A tyrosine lies exposed on a strand of the target, with a phenylalanine in the loop just beyond it. The target is a thiamine-binding protein domain-containing protein from Cellvibrionales, possibly just one domain of it, and the binder is a nanobody. Every structure and binding outcome here is a computer prediction, not a measurement.

Target sequence: MQVTIDVSMYPFDKEFKAPIKKFISKINLHKDLEIETFPTSTVVQGDYWEAMEAIKDTISLCNDPPEKAVYVLKVIPDYEAM

Starting nanobody: QVQLQESGGGLVQPGGSLRLSCAASGRILSDSLMSWFRQAPGKEREFVATALGLINATFYADSVQGRFTVSRDNAKNTVYLQMNSLKPEDTAVYYCAIMQHDEYEGLQMYWGQGTQVTVSS

Folding the sequences together gives this model.
């Protein structure tokens, strides 16, 4: 199943740009997916399982050491945005 | 242009309570975070609490969990911080902040001017 996932990250830290850049850098290591960053979100497109695994792993990596943040995911099954 | 004004600071005894308010003006997005930070003398500004606009979710720093309550009135673009069981270590300037996306600049943070809270005998 193909999926498009829109991911927005809201760090609680006043220095919020560094955590966002870390997320973008790490999610982009997943070469099996189409990934593009926009001002308001990062879009991840590809196989459903691969996309969800990539997001799960990237969030876990960015939370070590722990980083308080909210991640908002919009998941659109059977859709290609890109 | 987003502008923020805090109020409600003051001097209080240990164990006492205060309620802070922050009124926001300008274009405030429904998916914004309205947050409280604080800065004690000689320390960096630190996160205290946040309220999400869309899902009525609230989050707290560990040091204030169970003692502070953040709430948000979206109709008035106002965020509140109810501070109970205050301790001397809660003494700080408290800042209101809004975090929201700009269409072109991405995520932005807007700050108020701060209100002093002093907890002492």
């Amino acid at each position: 199943m193909q999926v498009t996932i829109d991911v927005s990250m809201y760090p609680f830290d006043k220095e919020f740009k560094a955590p966002i850049k870390k997320f973008i850098s790490k999610i982009n290591l997943h070469k099996d997916l189409e990934i593009e960053t926009f001002p308001t979100s990062t879009v991840v497109q590809g196989d459903y399982w691969e996309a969800m695994e990539a997001i799960k792993d990237t969030i876990s990596l960015c939370n070590d050491p722990p980083e308080k943040a909210v991640y908002v995911l919009k998941v659109i099954p059977d859709y290609e945005a890109m | 242009q987003v502008q923020l004004q805090e109020s409600g600071g003051g001097l209080v005894q240990p164990g006492g309570s205060l309620r802070l308010s922050c009124a926001a003006s300008g274009r405030i997005l429904s998916d914004s975070l309205m947050s409280w930070f604080r800065q004690a003398p000689g320390k960096e500004r630190e996160f205290v609490a946040t309220a999400l606009g869309l899902i009525n979710a609230t989050f707290y720093a560990d040091s204030v969990q169970g003692r502070f309550t953040v709430s948000r009135d979206n109709a008035k673009n106002t965020v509140y911080l109810q501070m109970n069981s205050l301790k001397p270590e809660d003494t700080a300037v408290y800042y209101c902040a809004i975090m929201q996306h700009d269409e072109y600049e991405g995520l932005q943070m807007y700050w108020g001017q701060g209100t002093q809270v002093t907890v002492s005998s």

Residues are numbered sequentially along each chain, not by an antibody scheme. Each trial mutates the best nanobody so far, the incumbent, and is compared with it.

## Trial 1: M99V

Is M99V, in CDR3, predicted to be a neutral change for binding?

Result: Yes, neutral, so the incumbent stays. The binder's Met99 rests against target Tyr10, Pro11 and Phe16, while the shorter valine only grazes Tyr10. Those extra contacts seem to add little.

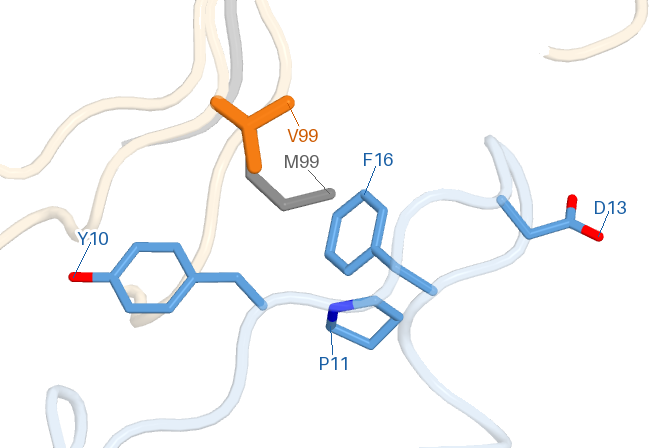
M99V near target Tyr10, Pro11 and Phe16, with the old side chain in gray, the new one in orange and target residues in blue. Throughout, dashed lines are the polar contacts of just the one model drawn; a bond that most other predictions lack is treated as absent in the text.

## Trial 2: L33Q

For predicted binding, is L33Q in CDR1 an upgrade or a downgrade?

Result: A downgrade, and it is dropped. The binder's Leu33 lies against the rings of target Tyr10 and Phe12. With glutamine, the complex cannot be modelled reliably. A polar amide is probably a poor substitute for hydrocarbon beside two aromatic rings.

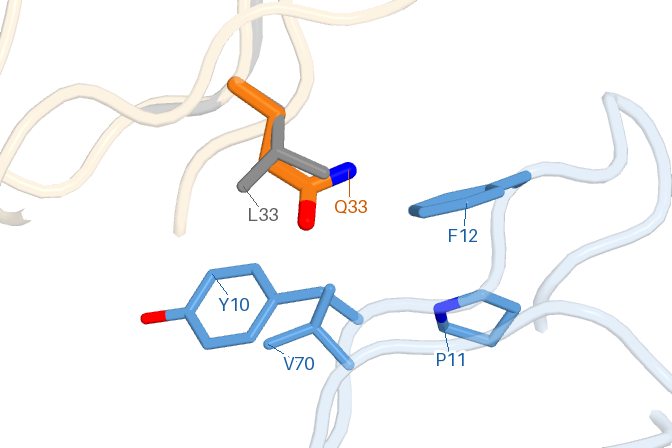
L33Q near target Tyr10 and Phe12.

## Trial 3: Q108F

Is Q108F, in CDR3, tolerated without loss of predicted affinity?

Result: No, predicted affinity is lost, and glutamine stays. The binder's Gln108 only brushes target Phe16. The variant yields no dependable structure, so the contacts cannot explain the loss.

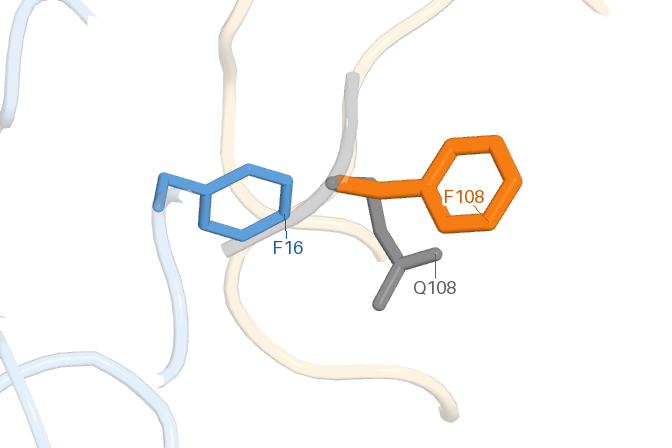
Q108F near target Phe16.

## Trial 4: L107P

Is L107P, in CDR3, neutral as far as modelled binding goes?

Result: No, it is greatly beneficial and becomes the incumbent. The binder's Leu107 touches target Tyr10, Phe16 and Ile20, and proline keeps only the last two, both in a helix.

The neighbours shift too. Binder His101 trades hydrogen bonds to target Tyr10 and the Thr40 backbone for one to the Met9 backbone. Binder Asp31 comes to rest on target Tyr10, and binder Met99 leaves target Pro11. Proline restricts its own backbone, so the gain may come from holding CDR3 in a shape that fits better.

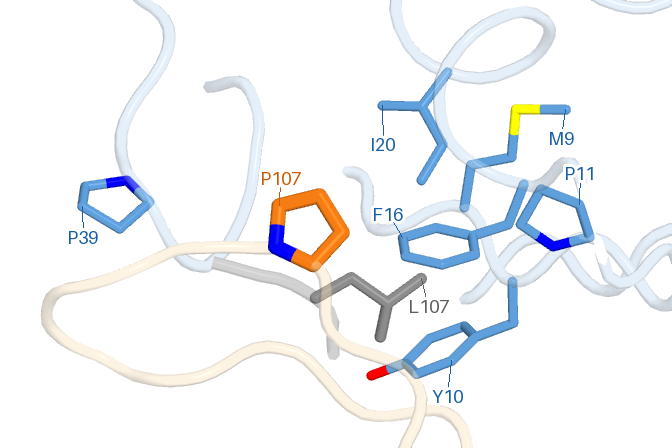
L107P near target Tyr10, Phe16 and Ile20.

## Trial 5: H101Y

Does H101Y, in CDR3, upgrade or downgrade predicted binding?

Result: An upgrade, carried forward alongside L107P. Like histidine, the binder's Tyr101 hydrogen-bonds to the backbone of target Met9 and lies against Tyr10 and Thr40. It also makes nonpolar contact with Met9, which suggests that the larger ring fills this spot more completely while keeping the polar link.

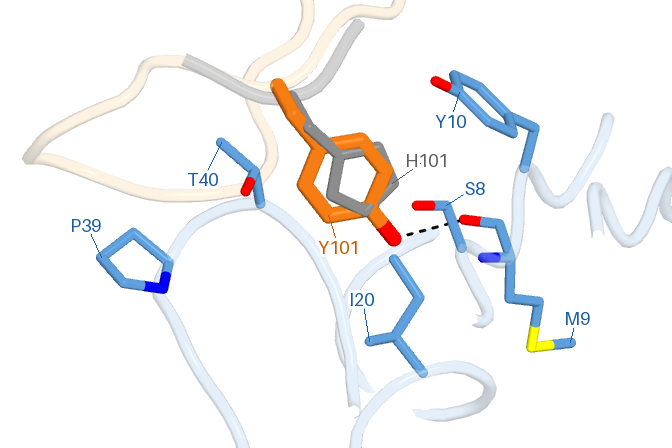
H101Y near target Met9, Tyr10 and Thr40.

## Trial 6: Q108V

Can CDR3 take Q108V without losing predicted affinity?

Result: Yes, predicted affinity is about unchanged, and the incumbent stands. Valine, like glutamine, merely skims target Phe16. This peripheral position accepts a small hydrophobic residue, so the earlier loss with phenylalanine may reflect bulk.

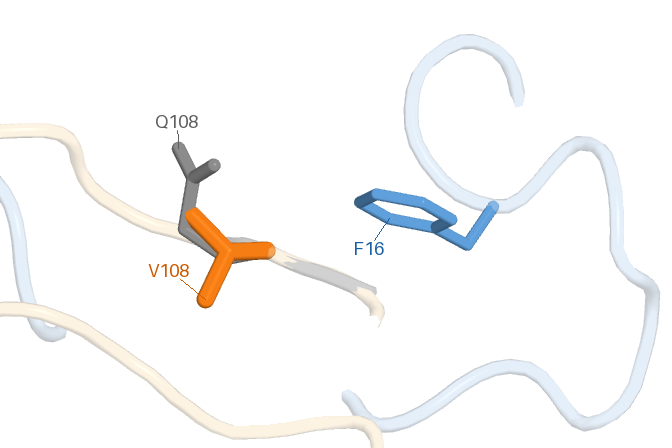
Q108V near target Phe16.

## Trial 7: T50V

Is T50V, in CDR2, expected to be neutral for binding?

Result: Yes, neutral, so threonine remains. Both side chains sit against target Phe12. Valine has nearly threonine's shape, with a methyl replacing the hydroxyl, so shape seems to matter more here than polarity.

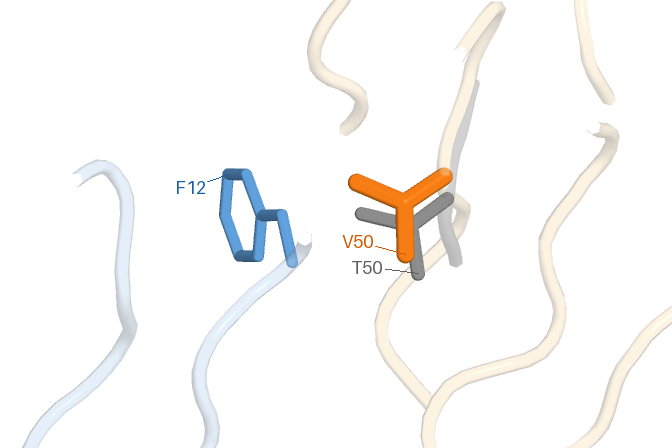
T50V near target Phe12.

## Trial 8: F59I

Is the CDR2 variant F59I a predicted upgrade or downgrade for binding?

Result: A large downgrade, and it is discarded. The binder's Phe59 spans target Phe12 and Val70, whereas isoleucine reaches only Phe12.

Although binder Met99 regains target Pro11, binder Asp31 loses a hydrogen bond to target Tyr10. Target Lys14 also loses its contact with binder Phe37 and its salt bridge with binder Glu44. The broad ring appears to help seat the whole nanobody in a way that a branched hydrocarbon does not.

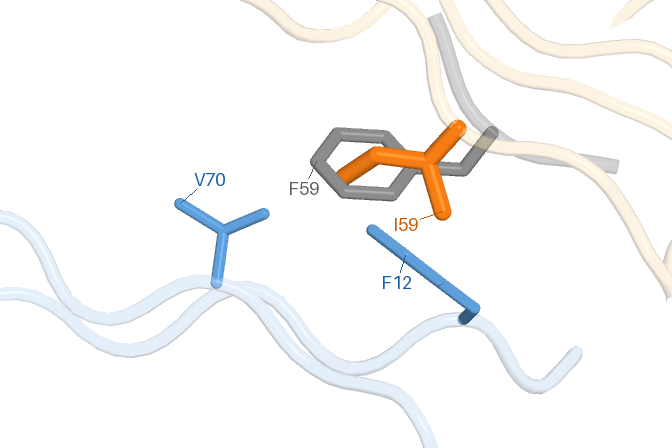
F59I near target Phe12 and Val70.

## Trial 9: Y101Q

Is Y101Q, in CDR3, tolerated without a drop in computed affinity?

Result: No, computed affinity falls steeply, and tyrosine stays. The binder's Tyr101 covers target Met9, Tyr10 and Thr40, but the glutamine variant gives no trustworthy arrangement to inspect. Glutamine can form hydrogen bonds, so the missing ring is the likelier cause.

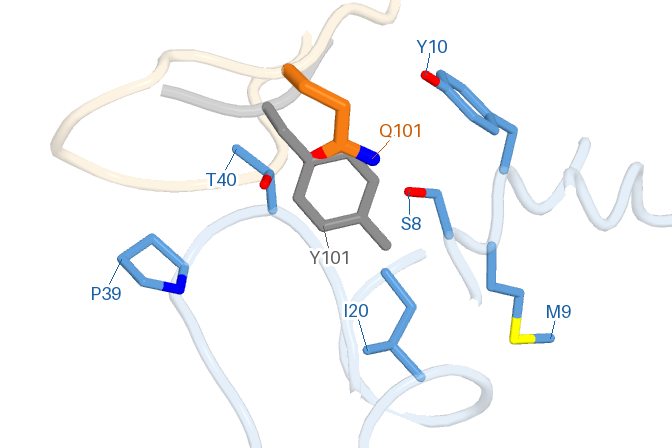
Y101Q near target Met9, Tyr10 and Thr40.

## Trial 10: L52Y

Is L52Y, in CDR2, a neutral change for predicted binding?

Result: No, it is beneficial, and it joins L107P/H101Y in the incumbent. The binder's Leu52 is by now only just in reach of target Val70. Tyrosine lies across both Val70 and Val72, neighbours on one face of a strand. Covering this hydrophobic patch apparently outweighs the loss of binder Asp31's hydrogen bond to target Tyr10.

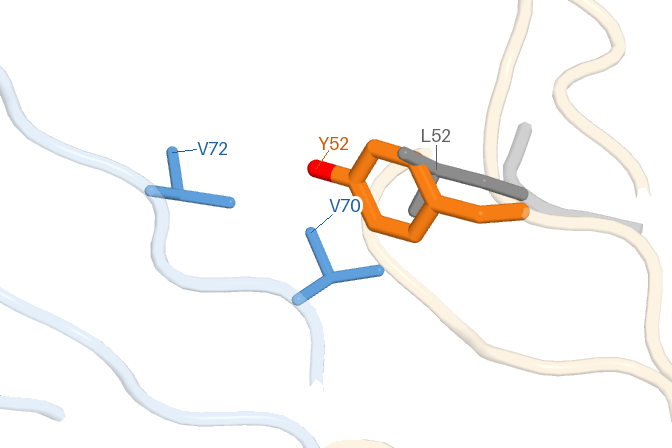
L52Y near target Val70 and Val72.

## Trial 11: Y101Q

With Tyr52 now in the binder, is Y101Q an upgrade or a downgrade for modelled binding?

Result: A downgrade, so tyrosine is kept. This time the contacts can be read. Glutamine preserves the hydrogen bond to the target's Met9 backbone and still meets Tyr10 and Thr40, while binder Met99 picks up target Pro11.

What disappears is the nonpolar contact with target Met9, the very one histidine lacked. All three side chains can make the hydrogen bond, so tyrosine's advantage probably lies in its larger ring.

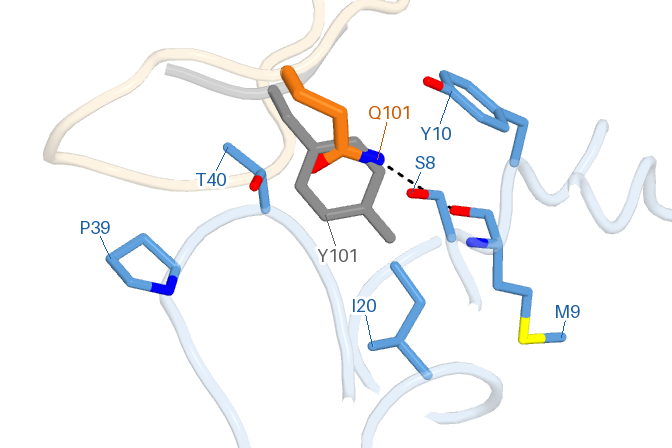
Y101Q near target Met9, Tyr10 and Thr40.

## Trial 12: M99L

Is M99L, in CDR3, tolerated with no loss of expected affinity?

Result: Yes, expected affinity holds about level, and methionine stays. The binder's Met99 now contacts only target Tyr10. Leucine adds Pro11 and Phe16, and binder Asp31 gains a backbone hydrogen bond to target Tyr10. Valine removed contacts and leucine adds them, yet neither shifts the outcome, so this position seems forgiving among hydrophobic residues.

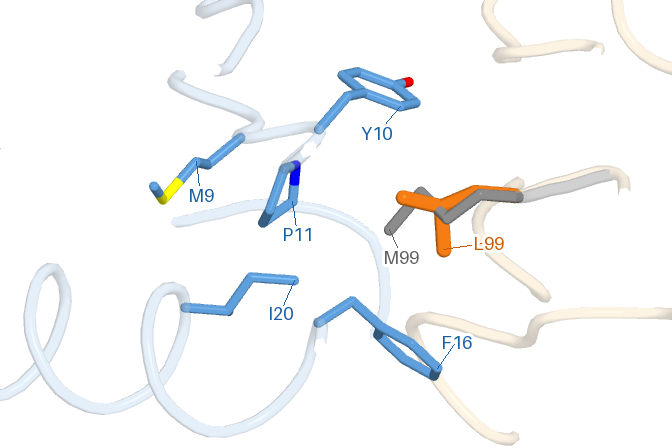
M99L near target Tyr10, Pro11 and Phe16.

## Trial 13: S32G

Is S32G, in CDR1, predicted to leave binding as it is?

Result: No, it is detrimental, and serine stays. Both residues have only glancing contact with target Tyr10, and binder Asp31 even gains a backbone hydrogen bond to it. The contacts do not account for the loss, though glycine may make the loop too flexible.

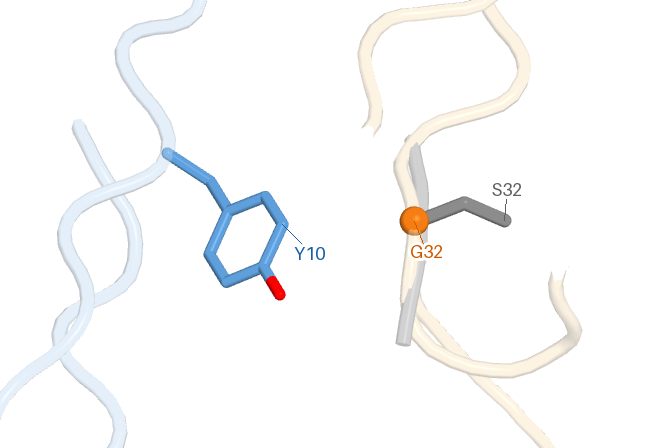
S32G near target Tyr10.

## Trial 14: D31Y

For computed binding, is D31Y in CDR1 a step up or a step down?

Result: A step down, and it is not kept. The binder's Asp31 sits at the fringe of target Tyr10 and Lys74. Tyrosine presses against target Val72 and Lys74, but removes a negative charge near that lysine. Even a loose electrostatic attraction may be worth more here than added surface.

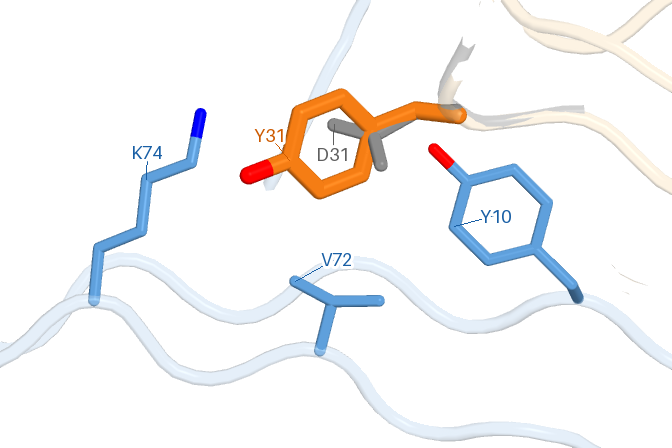
D31Y near target Tyr10, Val72 and Lys74.

## Trial 15: Y104D

Does CDR3 tolerate Y104D without loss of predicted affinity?

Result: Yes, predicted affinity is much the same, and the incumbent is retained. Tyrosine and aspartate alike hardly reach target Pro39. Since such different side chains are interchangeable, the position probably faces mostly solvent.

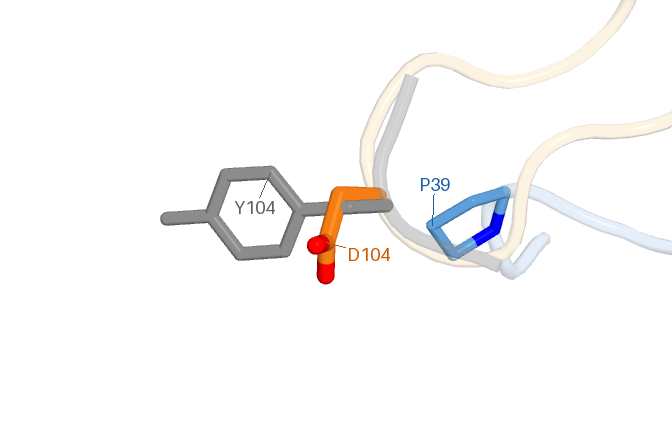
Y104D near target Pro39.

## Trial 16: D31K

Is D31K, in CDR1, neutral for modelled binding?

Result: No, it is detrimental, so aspartate remains. The binder's Lys31 makes a backbone hydrogen bond to target Tyr10, but brings a positive charge close to target Lys74. Repulsion is a plausible cost. Because uncharged tyrosine also loses ground, the shared explanation may be removal of aspartate's negative charge.

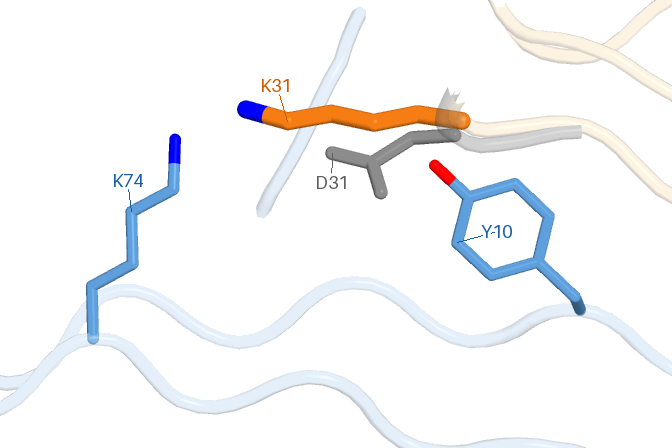
D31K near target Tyr10 and Lys74.

## Trial 17: G106I

Is G106I, in CDR3, a predicted upgrade or downgrade for binding?

Result: A large downgrade, and glycine stays. The binder's Gly106 scarcely meets target Pro39, while isoleucine settles against it, so the contacts alone do not explain the drop. Glycine permits backbone angles that isoleucine resists, and the loop may need them just before the binder's Pro107.

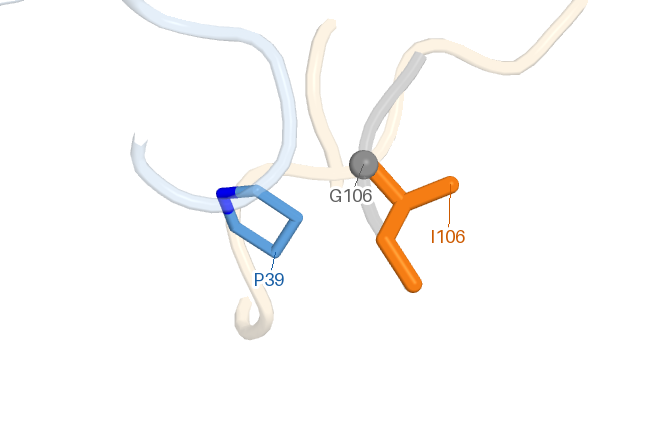
G106I near target Pro39.

## What the target wants

The best design carries L52Y/H101Y/L107P. It is predicted to bind far better than the starting nanobody, through a confidently modelled interface.

Final nanobody: QVQLQESGGGLVQPGGSLRLSCAASGRILSDSLMSWFRQAPGKEREFVATAYGLINATFYADSVQGRFTVSRDNAKNTVYLQMNSLKPEDTAVYYCAIMQYDEYEGPQMYWGQGTQVTVSS

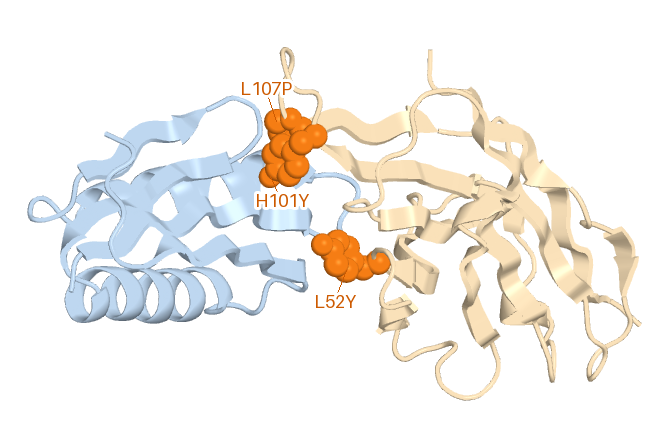
The whole final complex, with the target in pale blue, the binder in pale orange and the side chains that differ from the start as orange spheres.

The predictions favor hydrophobic cover for target Tyr10 and Phe12, with leucine at binder position 33 and phenylalanine at 59, which also reaches target Val70. They favor tyrosine at binder position 52, across target Val70 and Val72, and at 101, where it covers target Met9 and bonds to its backbone. Proline at binder position 107 suits the helix bearing target Phe16 and Ile20. The binder's framework residues Phe37, Glu44, Arg45 and Trp111 surround target Lys14, and its Phe47 meets target Phe12, though no trial tests these.

Near target Lys74, the predictions prefer aspartate at binder position 31 to tyrosine or lysine. They disfavor glutamine at binder positions 33 and 101, isoleucine at 59 and phenylalanine at 108. They also favor keeping binder Ser32 and Gly106, probably for loop shape, while positions 50, 99 and 104 tolerate the substitutions tried. Extra contact alone is a poor guide: the predicted gains come from well-placed aromatic rings and a proline that seems to set the shape of CDR3.